Biochemist: This site on an IDEAL domain-containing protein from Exiguobacterium mixes greasy helical surfaces with polar and charged loops. How can a minibinder cover the first while finding partners for the second?

The target sequence: MTERKQRFLRRILTYYTLKRRESKWIIDYWLRNDSKLEQVHFVQNAMFAPKAMIITTYGFDADPFLFKKGEVKTTDPEKAYHDIRLTDEPLYIELNFQGMMMDDEYLSLLEENPFRPEVAVEPKLADAAMNFIAATVNRQEEERLVRLIDEALDARDKHRFQSLSDELRIIRSQL

The starting binder: MKKKFNLTPEQLDSVFDKVYDYAKENGLSKETARFFYEVLADQAGYSKNTGDIFIKRHFKKKS

Folding the sequences together gives this model.
């Protein structure tokens, strides 16, 4: 796990620019201190945690830096740097960078945030959500299939046309 | 376990946008919308963390 965190953080420093340059000091420190990095947990909604940090790169619209310890917050990465060097406790980090939702390495490192409140949902609302999502995805898939069928017709590809038309029929039977 | 959707990243992003439009039109709270995002992420083969990323994108706090 620590090796995967190191590989990811090196890639972030290589391809992104942190909005606060002092945040690089923190990441460089973790890259040199495995025991400290092992206590770093990548999560979303980090501010629910008792010890938390937000680090943001250019290209992402969010707070440049935030560090929380209990009820105390600071936007000063230097203060955070001193704290993490002097303490040995779990730290929950919310890292913001462009393209993060398409970044398989980052997504594999993300942990569920144990401090995040769970949403209580009525079964009726759960059914409504599943039905709406399925309908929306099927409608979008229908649009995709129509485009591909048009392309197959233009290319005079009979086998592809037939295969796509069969798929479209199935999707439409679900609408 | 339900069949996962085979969506391109562009298609997935578009579906999240449509769920956000639905939430706005129907006055859904952020927490209710978060549940919809969790369902979509799960159906697409992703964790609820992915849903939280889109919640952050759509329900940003202005500062």
């Amino acid at each position: 796990m620590t090796e995967r965190k190191q590989r990811f953080l090196r890639r972030i420093l290589t391809y992104y620019t942190l909005k606060r340059r002092e945040s690089k000091w923190i990441i460089d420190y973790w890259l040199r201190n495995d025991s400290k990095l092992e206590q770093v947990h990548f999560v979303q909604n980090a501010m629910f945690a008792p010890k938390a940090m937000i680090i943001t790169t250019y290209g992402f619209d969010a707070d440049p830096f935030l560090f929380k310890k209990g009820e105390v917050k600071t936007t000063d990465p230097e203060k955070a740097y001193h704290d993490i060097r002097l303490t040995d406790e779990p730290l929950y980090i919310e890292l913001n960078f462009q393209g993060m939702m398409m970044d398989d390495e980052y997504l594999s490192l993300l942990e569920e945030n144990p401090f995040r409140p769970e949403v209580a949902v009525e079964p009726k609302l759960a059914d409504a959500a599943m039905n709406f999502i399925a309908a929306t995805v099927n409608r979008q898939e229908e649009e995709r299939l129509v485009r591909l069928i048009d392309e197959a017709l233009d290319a005079r590809d009979k086998h592809r046309f037939q295969s796509l038309s069969d798929e479209l029929r199935i999707i439409r039977s679900q609408l | 376990m339900k069949k996962k959707f085979n969506l391109t990243p562009e298609q997935l992003d578009s579906v999240f946008d449509k769920v956000y439009d639905y939430a706005k039109e129907n006055g859904l709270s952020k927490e209710t919308a978060r549940f919809f995002y969790e369902v979509l992420a799960d159906q697409a083969g992703y964790s609820k963390n992915t849903g939280d990323i889109f919640i952050k994108r759509h329900f940003k706090k202005k500062s």

Structural biologist: It divides the work. Its first two helices lie against the target's helical stretch from Leu125 to Gln140, while its third meets loops around Gln44, Met101 and Arg116. Every structure and effect on binding here is computed by prediction, and none is measured.

Biochemist: Taking the start as the reference, what about serine in place of binder Leu12, leucine in place of Phe36 and arginine in place of Ile53?

Structural biologist: Predicted affinity decreases sharply, and the variant has no reliable pose. Leu12 has no stable target contact, but Phe36 rests on the target's Leu125, Ala129 and Phe132, and Ile53 on its Gln44, Met100 and Met101. Shrinking one hydrophobic group and charging another could both hurt.

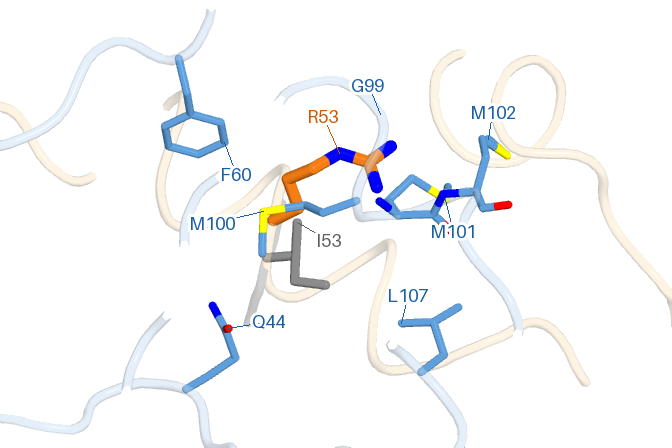
Arginine in place of Ile53, overlaid on the earlier pose near target Gln44, Met100 and Met101, with the old side chain gray, the new orange and target residues blue. In every panel, a dashed line is a polar contact in that particular model; only those that persist from model to model count as bonds in the text.

Biochemist: Asparagine in place of Gln11, isoleucine in place of Glu31 and tyrosine in place of Leu40?

Structural biologist: A large predicted loss, with no trustworthy placement. In the reference, Gln11 makes a backbone hydrogen bond with target Gln140, Glu31 grazes Val119, and Leu40 sits against Ile133. Tyrosine may be too bulky there, though the replacements cannot be separated.

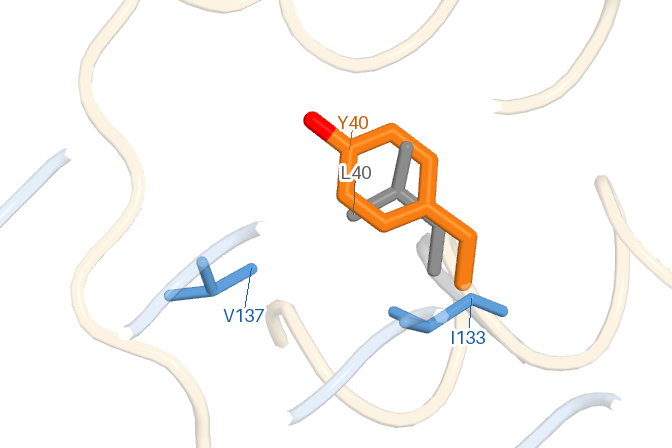
Tyrosine in place of Leu40, near target Ile133 and Val137.

Biochemist: Serine in place of Asn49, in the third helix?

Structural biologist: It is predicted to bind far better and becomes the reference. Asparagine only leans on target Leu110. Serine also touches Val43 and Gln44, and hydrogen-bonds to the backbones of Gln44 and Glu111. Nearby, binder Ser47 gains a hydrogen bond to Leu110's backbone and Lys48 a salt bridge with Glu112. The smaller side chain probably lets this region settle closer.

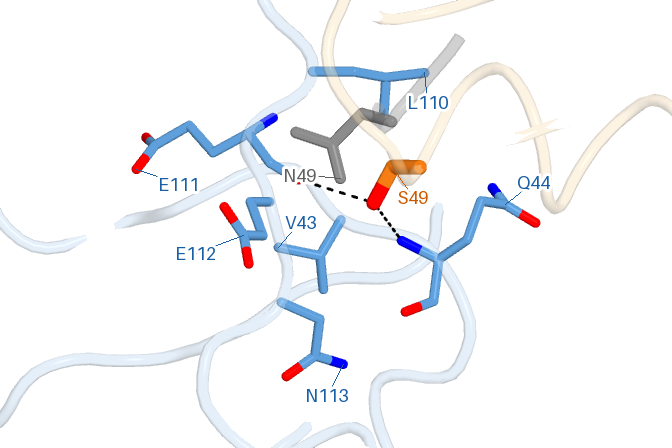
Serine in place of Asn49, among target Val43, Gln44, Leu110 and Glu111.

Biochemist: Phenylalanine in place of each of the binder's Thr32, Gln43 and Tyr46?

Structural biologist: That is predicted to be very damaging, leaving the pose uncertain. Thr32 meets target Leu125, and Gln43 brushes Met130 and Ile133, so rings might crowd both spots. Phenylalanine also lacks the hydroxyl with which Tyr46 can hydrogen-bond to target Asp104.

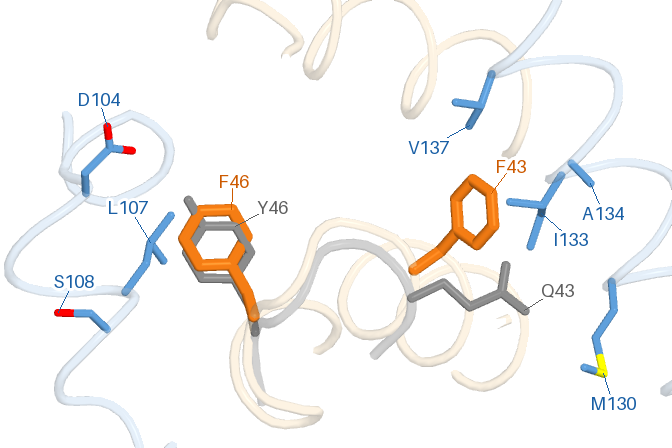
Phenylalanine in place of Tyr46 and Gln43, with target Asp104, Leu107, Met130 and Ile133.

Biochemist: Lysine in place of Asp52?

Structural biologist: Predicted affinity decreases steeply, and no dependable complex emerges. The aspartate lies against target Gln44, hydrogen-bonds to Asn45 and forms a salt bridge with Arg116. Reversing its charge presumably turns that attraction into repulsion.

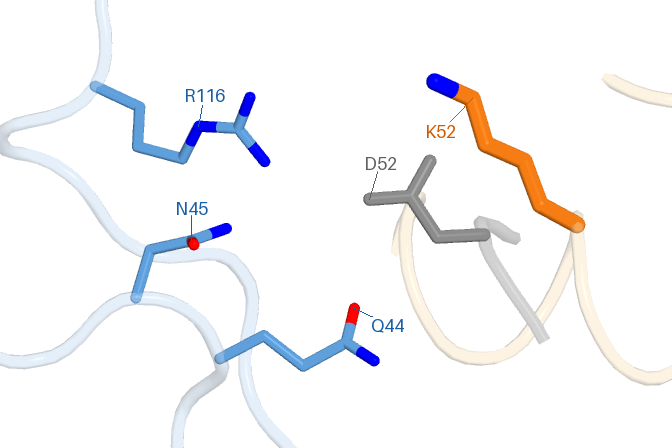
Lysine in place of Asp52, beside target Gln44, Asn45 and Arg116.

Biochemist: Aspartate in place of Glu38, with tyrosine in place of Phe54?

Structural biologist: A predicted gain, and both enter the reference. Glu38 by now only skims target Val119, whereas the shorter aspartate forms a salt bridge with Arg116. Either ring at 54 rests on Met101. The bridge is a plausible cause, but neither replacement appears alone.

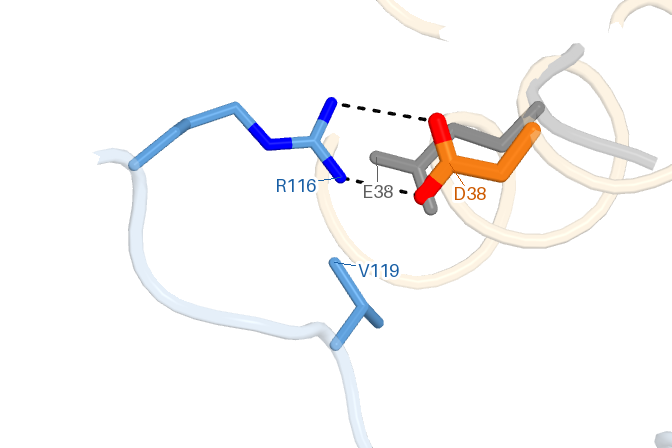
Aspartate in place of Glu38, near target Arg116 and Val119.

Biochemist: Serine in place of Asp13 and tyrosine in place of Arg34?

Structural biologist: This variant is predicted to bind much worse. Asp13 touches target Met102, and Arg34 lies along Arg116 and Val119; neither new residue keeps a lasting contact. Removing a positive charge beside Arg116 sounds helpful, but the lost packing may outweigh any relief.

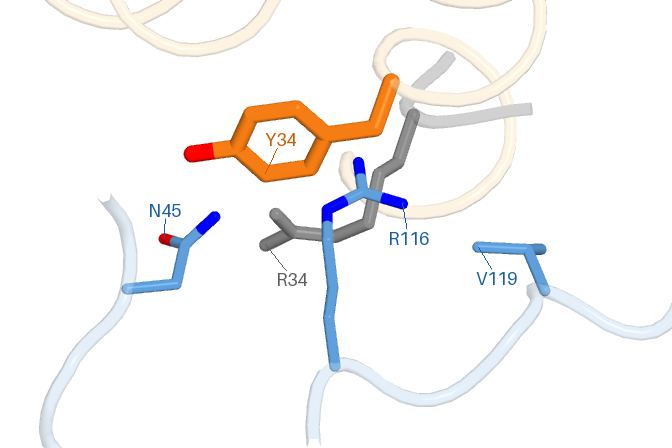
Tyrosine in place of Arg34, with target Asn45, Arg116 and Val119.

Biochemist: Tryptophan in place of Leu40?

Structural biologist: The predicted loss is large, with no convincing pose. Leucine fits against target Ile133. Given the earlier variant carrying tyrosine, I infer there is little room for a big ring.

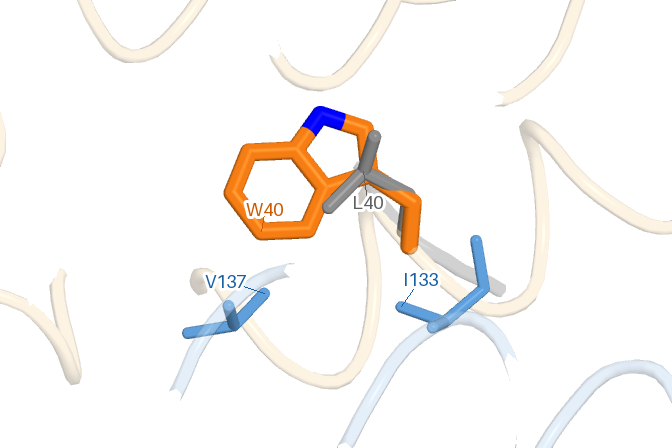
Tryptophan in place of Leu40, near target Ile133 and Val137.

Biochemist: Threonine in place of Val15 and leucine in place of Ile53?

Structural biologist: Predicted affinity decreases. Position 15 trades hydrophobic contact with target Val137 for a hydrogen bond to Gln140, while binder Gln11 loses its own bond to that residue. Leucine keeps isoleucine's partners and adds target Leu110, so I suspect the threonine.

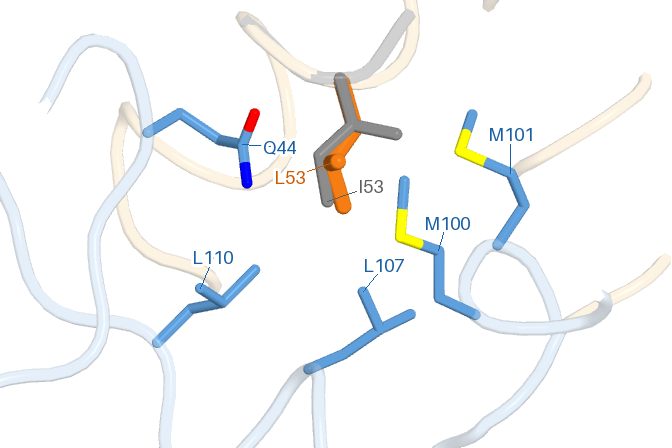
Leucine in place of Ile53, among target Gln44, Met100, Met101 and Leu110.

Biochemist: Valine in place of both Pro9 and Phe35, and isoleucine in place of Val39?

Structural biologist: The set is predicted to be advantageous and becomes the reference. Position 9 still meets target Met102 and Asp104. Position 35 gives up Val119, Ala126 and Ala129, keeps Val121 and reaches Leu125. Isoleucine at 39 adds Ala126 to Met130 and Ile133. Shrinking one side chain while enlarging its helical neighbor may improve the fit, though the credit belongs to the group.

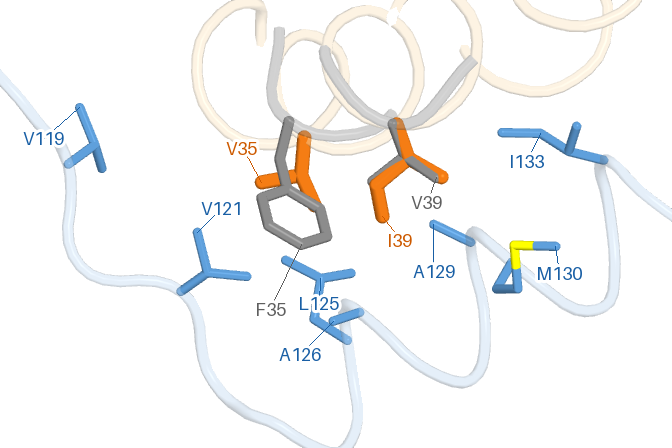
Valine in place of Phe35 and isoleucine in place of Val39, against target Val121, Leu125, Ala126, Met130 and Ile133.

Biochemist: And leucine in place of Ile53 by itself?

Structural biologist: Predicted affinity is essentially unchanged, so isoleucine stays. Leucine again adds target Leu110, while binder Lys56 loses a hydrogen bond to Asn45. That supports suspecting the threonine earlier, although the reference has since changed.

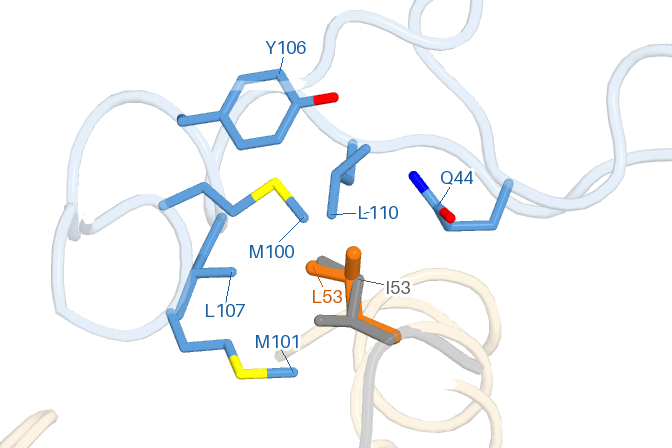
Leucine in place of Ile53, with target Gln44, Met100, Met101 and Leu110.

Biochemist: Histidine in place of Val15?

Structural biologist: It is predicted to bind worse. Histidine keeps target Val137, adds Thr136 and hydrogen-bonds to Gln140. However, binder Phe5 loses Ile133, Leu7 loses Val137, and Gln11 loses its bond to Gln140. As with threonine, a polar group here seems to unsettle neighboring contacts.

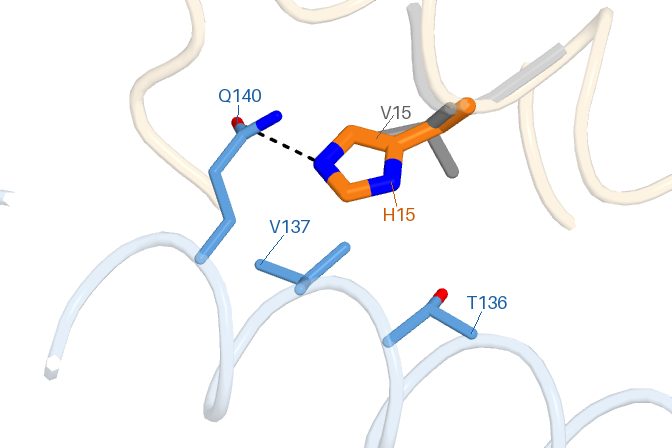
Histidine in place of Val15, beside target Thr136, Val137 and Gln140.

Biochemist: Phenylalanine in place of Lys60, in the binder's tail?

Structural biologist: A predicted loss. Neither residue holds a stable target contact, so local chemistry does not explain it, although binder Gln11 and Lys18 both lose hydrogen bonds to target Gln140.

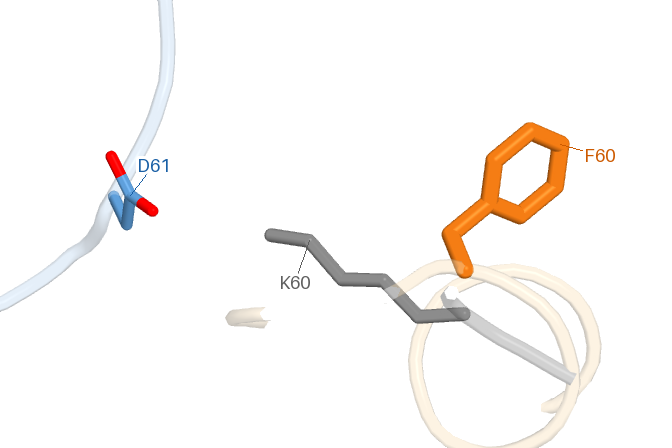
Phenylalanine in place of Lys60, near target Asp61.

Biochemist: Glutamine in place of Arg57?

Structural biologist: It is predicted to be tolerated, without a gain, so arginine remains. Both lie on target Met101, suggesting that reach matters more than charge.

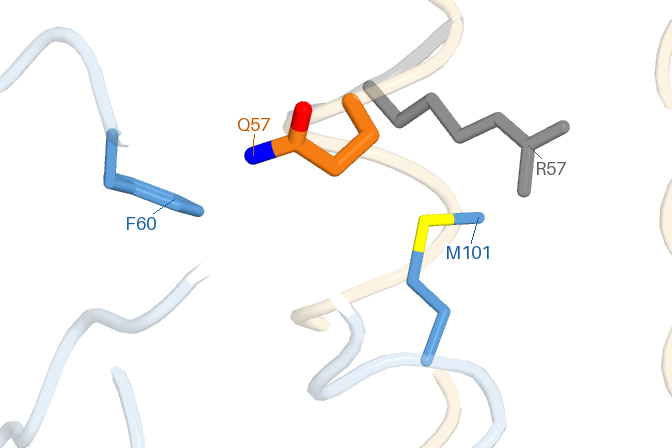
Glutamine in place of Arg57, with target Phe60 and Met101.

Biochemist: Methionine in place of Tyr46, arginine in place of Lys48 and asparagine in place of Arg57?

Structural biologist: Together they are predicted to be damaging. Methionine loses tyrosine's hold on target Asp104, Leu107 and Ser108. Arginine at 48 abandons the Glu112 salt bridge and approaches the like-charged Arg116, and the short asparagine hardly reaches Met101. Any of these could contribute.

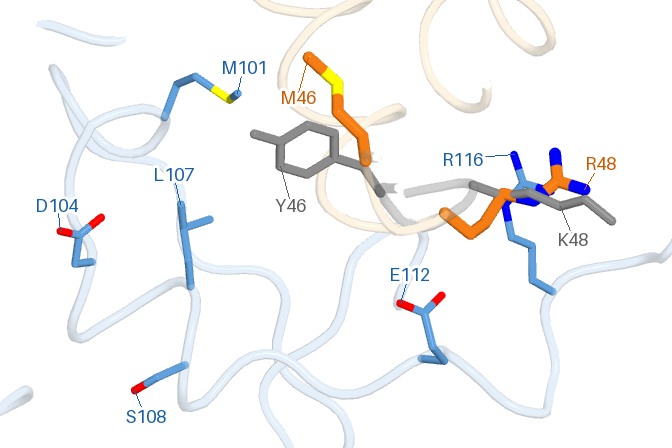
Arginine in place of Lys48 and methionine in place of Tyr46, with target Asp104, Leu107, Glu112 and Arg116.

Biochemist: Threonine in place of Ala23?

Structural biologist: Predicted affinity stays about level, and alanine is kept. Neither residue makes sustained contact with the target.

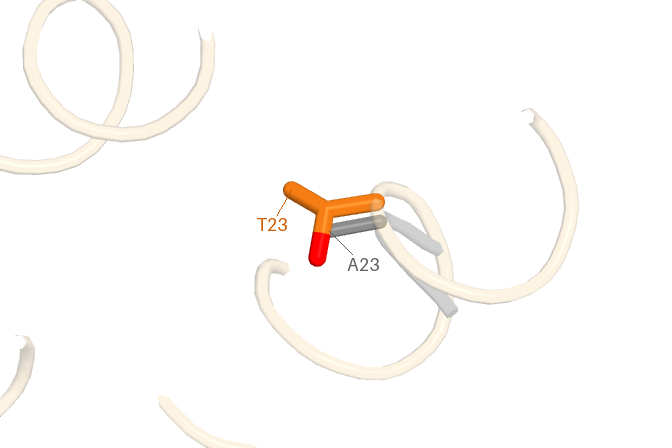
Threonine in place of Ala23, with no target residue close enough to draw.

Biochemist: Which design is best overall?

Structural biologist: The one carrying Val9, Val35, Asp38, Ile39, Ser49 and Tyr54. It is predicted to bind far better than the start, with a confidently modelled interface.

Its sequence: MKKKFNLTVEQLDSVFDKVYDYAKENGLSKETARVFYDILADQAGYSKSTGDIYIKRHFKKKS

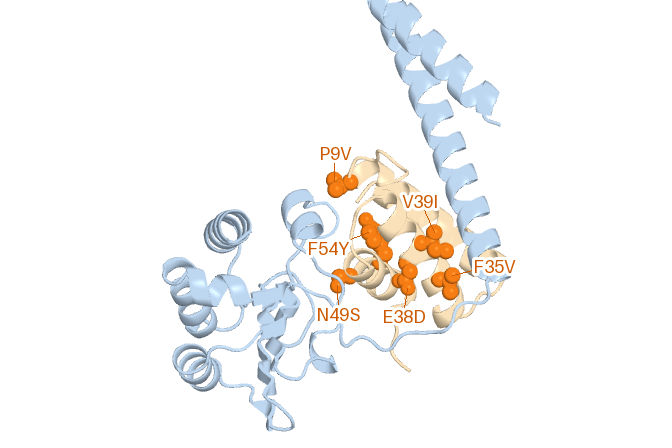
The final complex, with the target pale blue, the binder pale orange and side chains that differ from the start as orange spheres.

Biochemist: So what does this target want?

Structural biologist: Along its helical stretch, the predictions favor aliphatic side chains of modest size: binder Val15 on Val137, Val35 and Ile39 around Leu125 to Ile133, and Leu40 on Ile133, with Phe36 retained against Phe132. At the target's loops, they favor a small serine at binder position 49 to reach backbone groups, acids at 52 and probably 38 facing Arg116, and isoleucine or leucine at 53 against Met100 and Met101. Tyr46 and Lys48 appear worth keeping for target Asp104 and Glu112. They disfavor large rings at 40, a positive charge at 52, and polar residues at 15, even ones that make a new hydrogen bond.